A binder for the DUF721 domain-containing protein of Desulfatirhabdium butyrativorans has to solve two chemical problems at once. Part of the site is helical and rich in hydrophobic side chains, which need covering. The rest is largely loop, where exposed backbone groups and nearby charges need polar partners if they are to give up their water. The structures and binding outcomes I describe are all computed, and none has been measured at the bench.

The target sequence is: MAEPVSIGSLIDRFMRDCRREPPTLLARICECWPQIVGEEAALEAKPSAIKGGLLLVHVSSPVWVHHLHFQKQDILERIQQTAGTLAALKDIKFKIGPV

The starting design, an 88-residue minibinder, is: SKAEIKILIKFVNGLIERLKKRLKKKLDKSDDFSEEEKYDIPYNIHKKLKKKLQKVKEDLDNESYETLTNRLKGIVDDIFEVEEVYIN

This is the structural model for those sequences.
Amino acid sequence: MAEPVSIGSLIDRFMRDCRREPPTLLARICECWPQIVGEEAALEAKPSAIKGGLLLVHVSSPVWVHHLHFQKQDILERIQQTAGTLAALKDIKFKIGPV
Amino acid sequence: SKAEIKILIKFVNGLIERLKKRLKKKLDKSDDFSEEEKYDIPYNIHKKLKKKLQKVKEDLDNESYETLTNRLKGIVDDIFEVEEVYIN
Repeated sequence: MAEPVSIGSLIDRFMRDCRREPPTLLARICECWPQIVGEEAALEAKPSAIKGGLLLVHVSSPVWVHHLHFQKQDILERIQQTAGTLAALKDIKFKIGPV
Repeated sequence: SKAEIKILIKFVNGLIERLKKRLKKKLDKSDDFSEEEKYDIPYNIHKKLKKKLQKVKEDLDNESYETLTNRLKGIVDDIFEVEEVYIN
């Protein structure tokens, strides 16, 4: 006859399994980034951070900032389709920075 | 066991309710969100998470322990994602 599992032990084990380092949303976006923006654009732009509903993307040049800004709504839709459904990003900020 | 799943359901429900409060507090302090967003974001996230939890409750007698615990873990993963996007 198995001993009853304490409520605390059950919850601790459950949460330990949940906290086994699942990929963050940023990491999932980075993994799929070439598929999201295209192989060529992925060489010139890199997701950097998520804060306050915004994705910050570092871009190598102003020409690429312009190109990616023009595609912003398509990029947001592709991110939603690939990376997550509940915590929809509100916007993307493209700025010159390390790639 | 089903008794263990019921305990986990109650625990996850608590996490969902605490997330709603934390999210509301975070957004209320921010200048980056409209008054509509401050209401809508916590409400819609809470509604989606509670719906997922309700479906686990409905399937309690029809699914394996492993399946039910994995679905509950999925809800906690969703909570972690909300924290990353809005609270972190």

The binder has three helices. Helix 1 lies against the target's Ile7, Leu10, Ile11, Phe14 and Met15. Helix 2 and the loop before it reach the target's Leu86 and Lys90, while helix 3 runs from the target's Phe14 to its loops around Thr24, Gly53 and Ala87. Each round mutates the template, meaning the best design so far, beginning with this one.

Judged against the template, Leu72 to Tyr with Val85 to Glu confers greatly diminished predicted binding. The variant cannot be placed reliably on the target. Leu72 normally meets the target's Phe14, while Val85 rests against the target's Ala87 and forms backbone hydrogen bonds with its Gly52 and Gly53. Both mutations bring polar groups into nonpolar contacts, so either could be responsible.

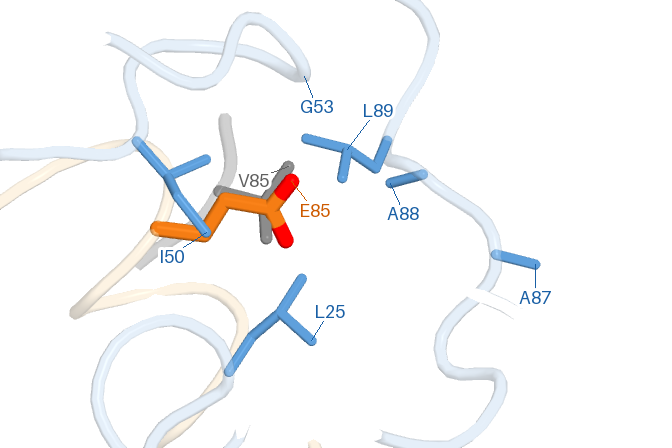
Val85 to Glu near the target's Ile50, Gly53 and Ala87, with the old side chain gray, the new one orange and target residues blue. In every panel, a dashed line is a polar contact in that particular model; a bond that most other predictions lack is treated as absent in the text.

The way I read the prediction, Leu8 to Ala with Val85 to Asp, in round 2, is a large loss for binding. Again no dependable complex emerges. Alanine is probably too short to cover the target's Leu10 and Phe14 as Leu8 does, and aspartate puts a charge where valine offers a hydrophobic surface.

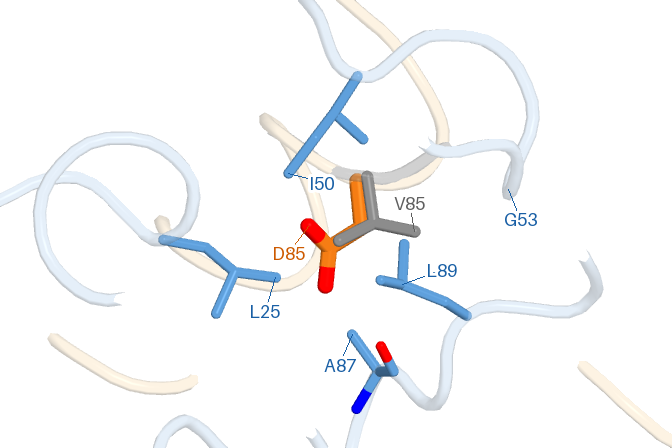
Val85 to Asp, laid onto the earlier design's pose, near the target's Leu25, Ile50 and Ala87.

The round 3 variant, Leu8 to Lys with Lys73 to Pro, is a much weaker predicted binder than the template. Its placement is uncertain. Lysine brings charge to the target's Leu10 and Phe14. Proline cannot reproduce Lys73's salt bridge to the target's Asp17 and, lacking an amide hydrogen, may also distort helix 3.

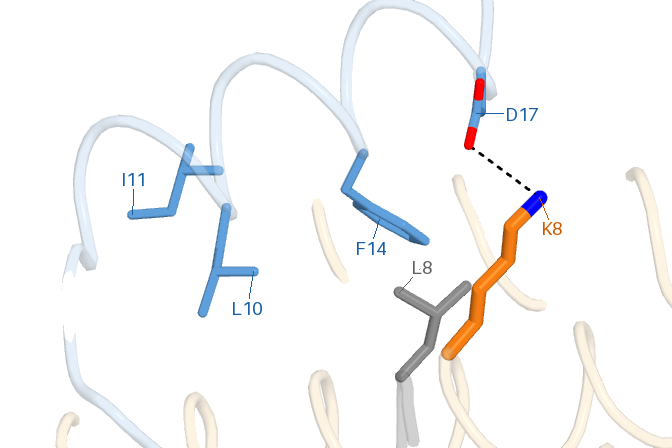
Leu8 to Lys beside the target's Leu10, Ile11 and Phe14.

Following Glu81 to Arg and Glu84 to Ile in round 4, predicted binding is sharply reduced. No trustworthy arrangement is found, but the template suggests reasons. Glu81 pairs with the target's Arg28, which another arginine should repel. Glu84 hydrogen-bonds to the backbone of the target's Leu25 and Leu26, apparently capping the start of a helix, which isoleucine cannot do.

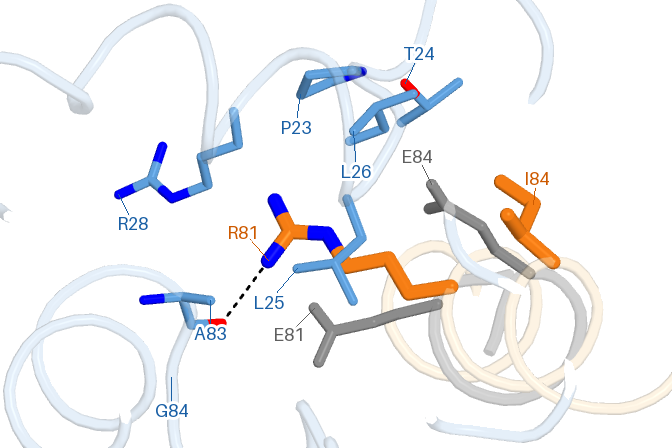
Glu81 to Arg and Glu84 to Ile, with the target's Thr24, Leu25, Leu26 and Arg28.

In round 5, Glu37 to Asn with Glu84 to Leu confers diminished predicted binding relative to the template. Asn37 gives up the salt bridge to the target's Lys90, and the binder's Asp32 loses its backbone hydrogen bond to that lysine. Leu84 abandons the helix cap and only grazes the target's Ile50 and Gly52. The binder's Val85 gains the target's Leu89 but loses its bond to Gly52, so the polar contacts seem to loosen in several places.

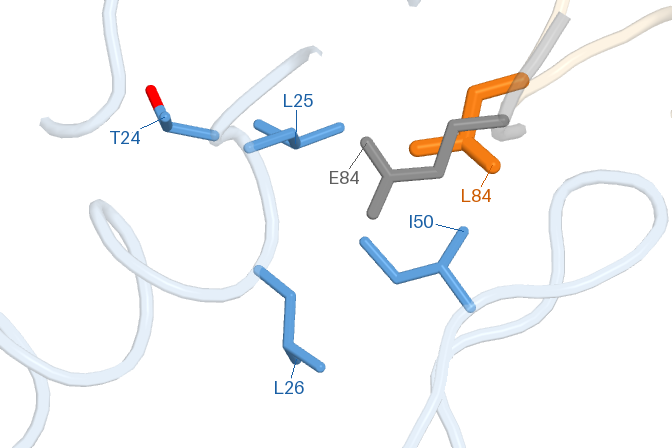
Glu84 to Leu among the target's Thr24, Leu25, Leu26 and Ile50.

As I see the model, Phe80 to Ile with Tyr86 to Lys, in round 6, is a heavy loss for binding. The variant finds no convincing position. Phe80 had lain against the target's Cys18 and Arg19, and Tyr86 against its Gly53 and Ala87, with a hydrogen bond to the Ala88 backbone. Two broad rings disappear together, and I cannot apportion the cost.

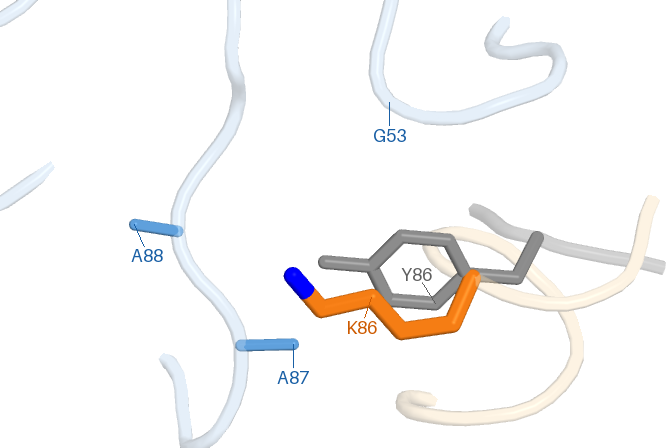
Tyr86 to Lys near the target's Gly53, Ala87 and Ala88.

Set against the template, round 7's Glu84 to Met and Val85 to Ser variant is predicted to be a far weaker binder. Its docking is unresolved. Methionine has no carboxylate for the helix cap, and serine, although it keeps the backbone groups, offers the target's Ala87 little hydrophobic surface.

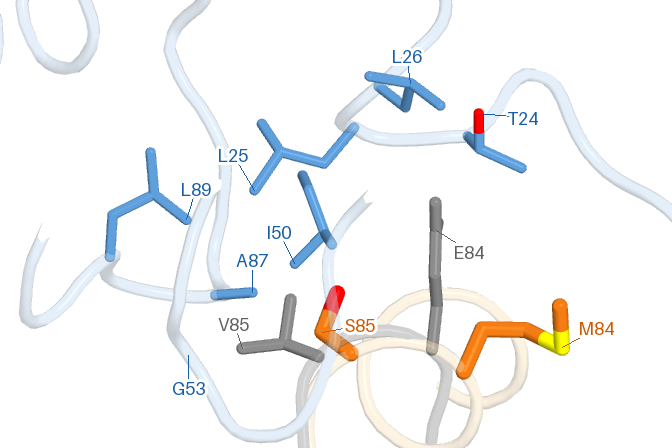
Glu84 to Met and Val85 to Ser, with the target's Leu25, Leu26, Ile50 and Ala87.

After Lys73 to Leu and Glu84 to Leu in round 8, predicted binding is reduced. Leu73 retains lysine's contacts with the target's Phe14, Asp17 and Cys18, but cannot form the salt bridge. Leu84 merely brushes the target's Thr24, and the binder's Phe80 slips off the target's Arg19. Hydrophobic bulk seems a poor exchange for these polar interactions taken together.

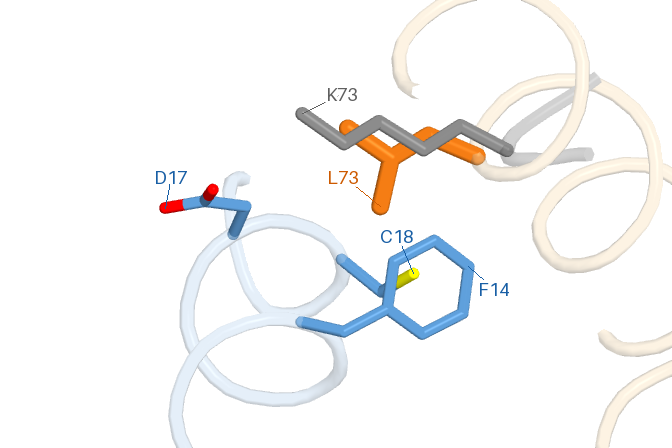
Lys73 to Leu against the target's Phe14, Asp17 and Cys18.

Compared with the template, round 9's Glu37 to Arg with Lys48 to Arg confers greatly diminished binding in the prediction. Arg48 keeps its contact with the target's Leu86 and adds a hydrogen bond to that residue's backbone. Arg37, however, makes no lasting contact. I suspect this charge reversal, which removes the salt bridge to the target's Lys90, though it is not tested alone.

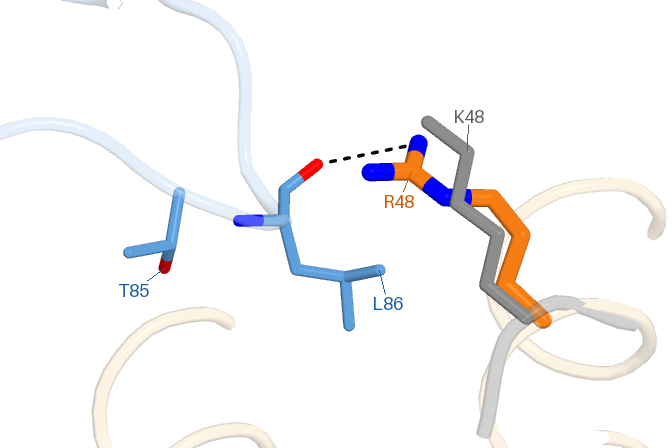
Lys48 to Arg beside the target's Thr85 and Leu86.

To my eye, Tyr65 to Trp with Val85 to Tyr, in round 10, is a large predicted loss. The model cannot settle on a complex. Tyr65 only skims the target's Leu10, whereas Val85 sits close enough to the target's glycine turn to pair backbones with it. Either larger ring might disturb the fit.

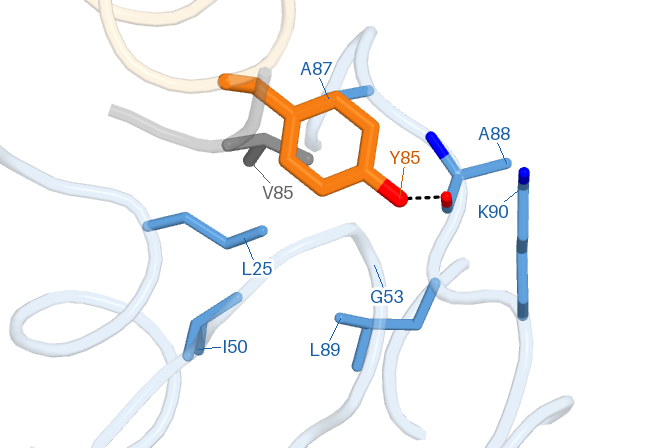
Val85 to Tyr among the target's Leu25, Ile50, Gly53 and Leu89.

The round 11 variant, Glu4 to Arg with Thr69 to Val, is a stronger predicted binder than the template. Arg4 keeps the target's Leu10 and also reaches its Val5. Thr69 had hardly met the target's Phe14, but valine, with a methyl replacing the hydroxyl, settles against the ring. Elsewhere the binder's Glu81 gains a hydrogen bond to the target's Ala87 backbone and Tyr86 reaches the target's Gly52, while Phe80 loses the target's Arg19. Both mutations enter the template.

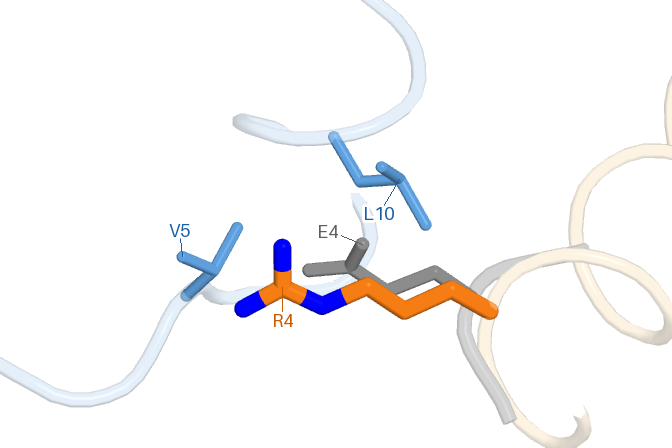
Glu4 to Arg beside the target's Val5 and Leu10.

Following Asp77 to Leu and Ile87 to Leu in round 12, predicted binding is enhanced. Asp77 had only a glancing contact with the target's Cys18, whereas leucine meets the nonpolar ring of its Pro22. The binder's Phe80 also gains the target's Met15 and recovers Arg19. Position 87 stays clear of the target either way, so I infer that Leu77 contributes more, without being able to isolate it. Both are carried into the template.

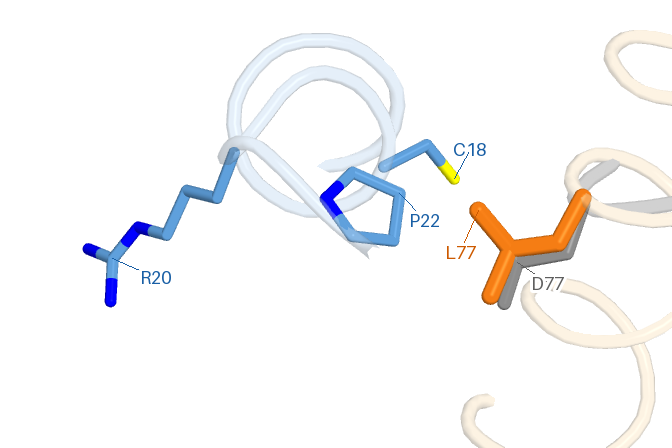
Asp77 to Leu near the target's Cys18, Arg20 and Pro22.

Judged against this updated template, round 13's Phe33 to Gln with Glu84 to Leu confers much poorer predicted binding. Phe33 had covered the target's Gly52 and Lys90, but glutamine lets go, and the binder's Asp32 and Glu37 lose Lys90 too. The ring may therefore help organize that cluster. Leu84 trades the helix cap for the target's Ile50, and new contacts with the target's Met15, Thr24 and Leu86 do not compensate.

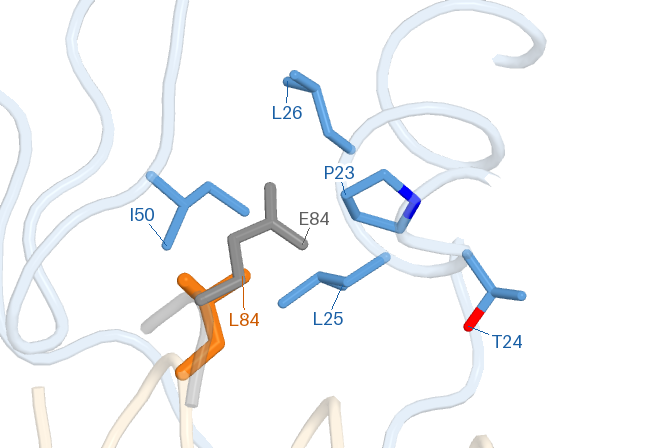
Glu84 to Leu, with the target's Thr24, Leu25, Leu26 and Ile50.

The way I see it, Arg4 to Glu with Lys20 to Tyr, in round 14, is essentially a non-event for predicted binding. Either residue at position 4 touches the target's Leu10, and neither at position 20 engages the target. Since this reverses one of round 11's mutations, Val69 looks the likelier source of that gain. The template keeps Arg4 and Lys20.

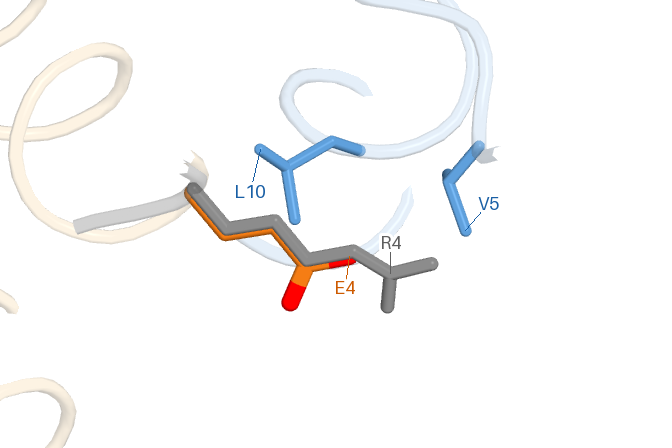
Arg4 to Glu beside the target's Val5 and Leu10.

Round 15's Ile7 to Leu and Glu84 to Gln variant is a weaker predicted binder than the template. Leu7 preserves the contacts with the target's own Ile7 and Leu10. Gln84 still touches the target's Thr24 but drops the backbone bonds to Leu25 and Leu26, and the binder's Glu81 loses its bond to the target's Ala87. Glutamine is nearly glutamate's shape, which suggests that the cap needs the negative charge.

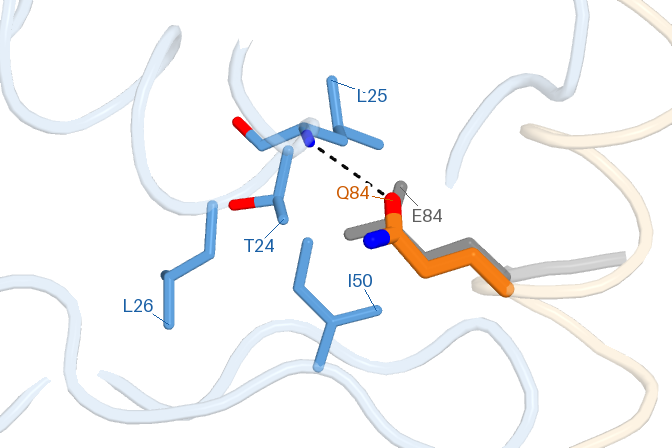
Glu84 to Gln near the target's Thr24, Leu25 and Leu26.

With Phe11 to Leu and Tyr86 to Phe in round 16, predicted binding is about unaltered. Leu11 still meets the target's Ile11, Phe14 and Met15, and Met15 exchanges the binder's Val76 and Phe80 for its Leu15. Phe86 stays against the target's Gly53 and Ala87 but loses Gly52 and the hydrogen bond to Ala88, so the hydroxyl appears dispensable. The template is unchanged.

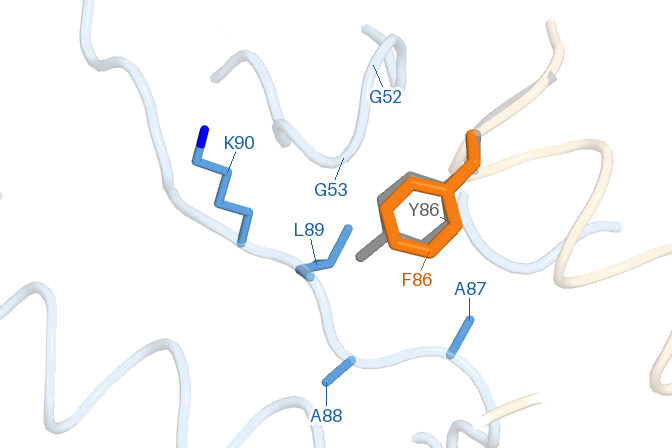
Tyr86 to Phe beside the target's Gly52, Gly53, Ala87 and Ala88.

Relative to the template, round 17's Val12 to Tyr with Glu81 to Ile confers greatly diminished predicted binding. Glu81 had joined a salt bridge with the target's Arg28 to hydrogen bonds with the backbone of its Leu86 and Ala87, and isoleucine forfeits them all. Tyr12 adds the target's Met15 to its Phe14 contact, but may crowd its neighbours: the binder's Phe11 loses both residues and Val69 loses Phe14. Both regions suffer, despite extra contacts at the binder's Val85.

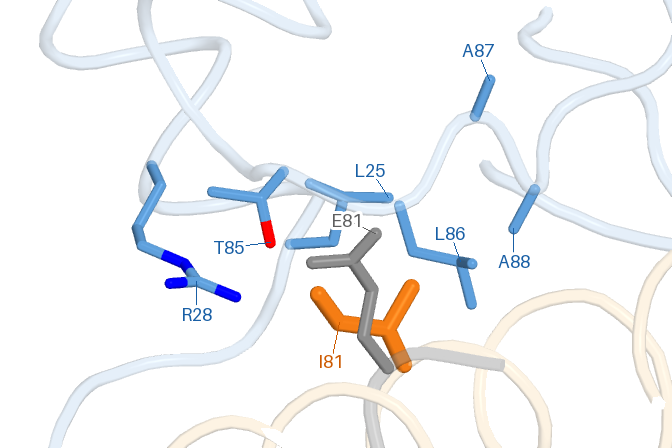
Glu81 to Ile among the target's Arg28, Thr85, Leu86 and Ala87.

As I read it, Phe33 to Trp with Val82 to Ile, in round 18, is a predicted loss for binding. Trp33 keeps the target's Gly52 and Lys90 and adds Gly53, while position 82 shifts from the target's Ala87 to Leu86. Meanwhile the binder's Glu37 fits less closely against the target's Lys90, Glu81 loses its bond to the target's Ala87, and Tyr86 leaves the target's Gly52. The added bulk may nudge these loops out of alignment.

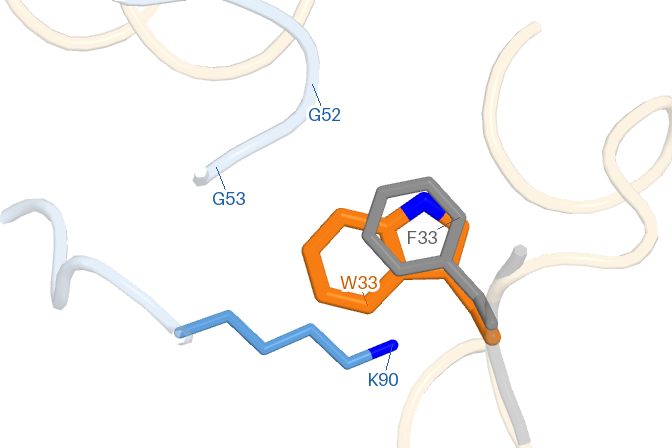
Phe33 to Trp against the target's Gly52, Gly53 and Lys90.

The round 19 variant, Val85 to Tyr with Tyr86 to Phe, is predicted to bind far more weakly than the template. Yet Tyr85 keeps the backbone pairing, spreads onto the target's Leu25 and Leu89, and hydrogen-bonds to the backbone from Ala88 to Lys90. Phe86 retains only the target's Ala87, and the binder's Glu81 and Glu37 suffer as in round 18. Those losses do not readily explain so large a drop. Since Phe86 is tolerated in round 16, I suspect Tyr85, despite its many contacts.

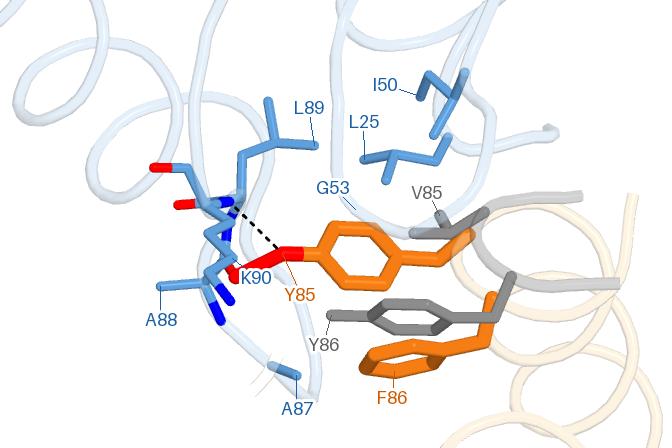
Val85 to Tyr and Tyr86 to Phe, with the target's Ile50, Gly53, Ala87, Leu89 and Lys90.

The best design overall is thus the round 12 template, carrying Glu4 to Arg, Thr69 to Val, Asp77 to Leu and Ile87 to Leu. It is predicted to bind far better than the start, with a confidently modelled interface.

Its sequence is: SKARIKILIKFVNGLIERLKKRLKKKLDKSDDFSEEEKYDIPYNIHKKLKKKLQKVKEDLDNESYETLVNRLKGIVLDIFEVEEVYLN

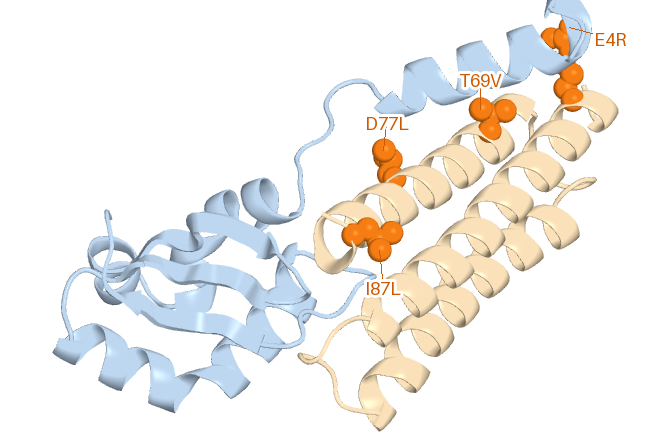
The whole final complex, with the target pale blue, the binder pale orange and side chains that differ from the start as orange spheres.

Allowing that every mutation comes paired with another, the predictions favor hydrophobic cover over the target's helix from Ile7 to Cys18. The binder supplies it through Ile7, Leu8, Phe or Leu at 11, Val12, Val69, Leu72, Val76 and Phe80, and Leu77 extends it to the target's Pro22. Binder positions 4 and 20 seem permissive.

At polar sites they favor matched charges: the binder's Glu84 at the backbone of the target's Leu25 and Leu26, Glu81 at the target's Arg28, Glu37 at its Lys90 and, less certainly, Lys73 at its Asp17. Around the target's Gly52 and Gly53 they favor a compact valine at binder position 85, phenylalanine at 33 and an aromatic ring at 86. They argue against neutralizing or reversing those glutamates, putting charge at binder positions 8 or 85, and enlarging well-seated side chains merely to add contacts.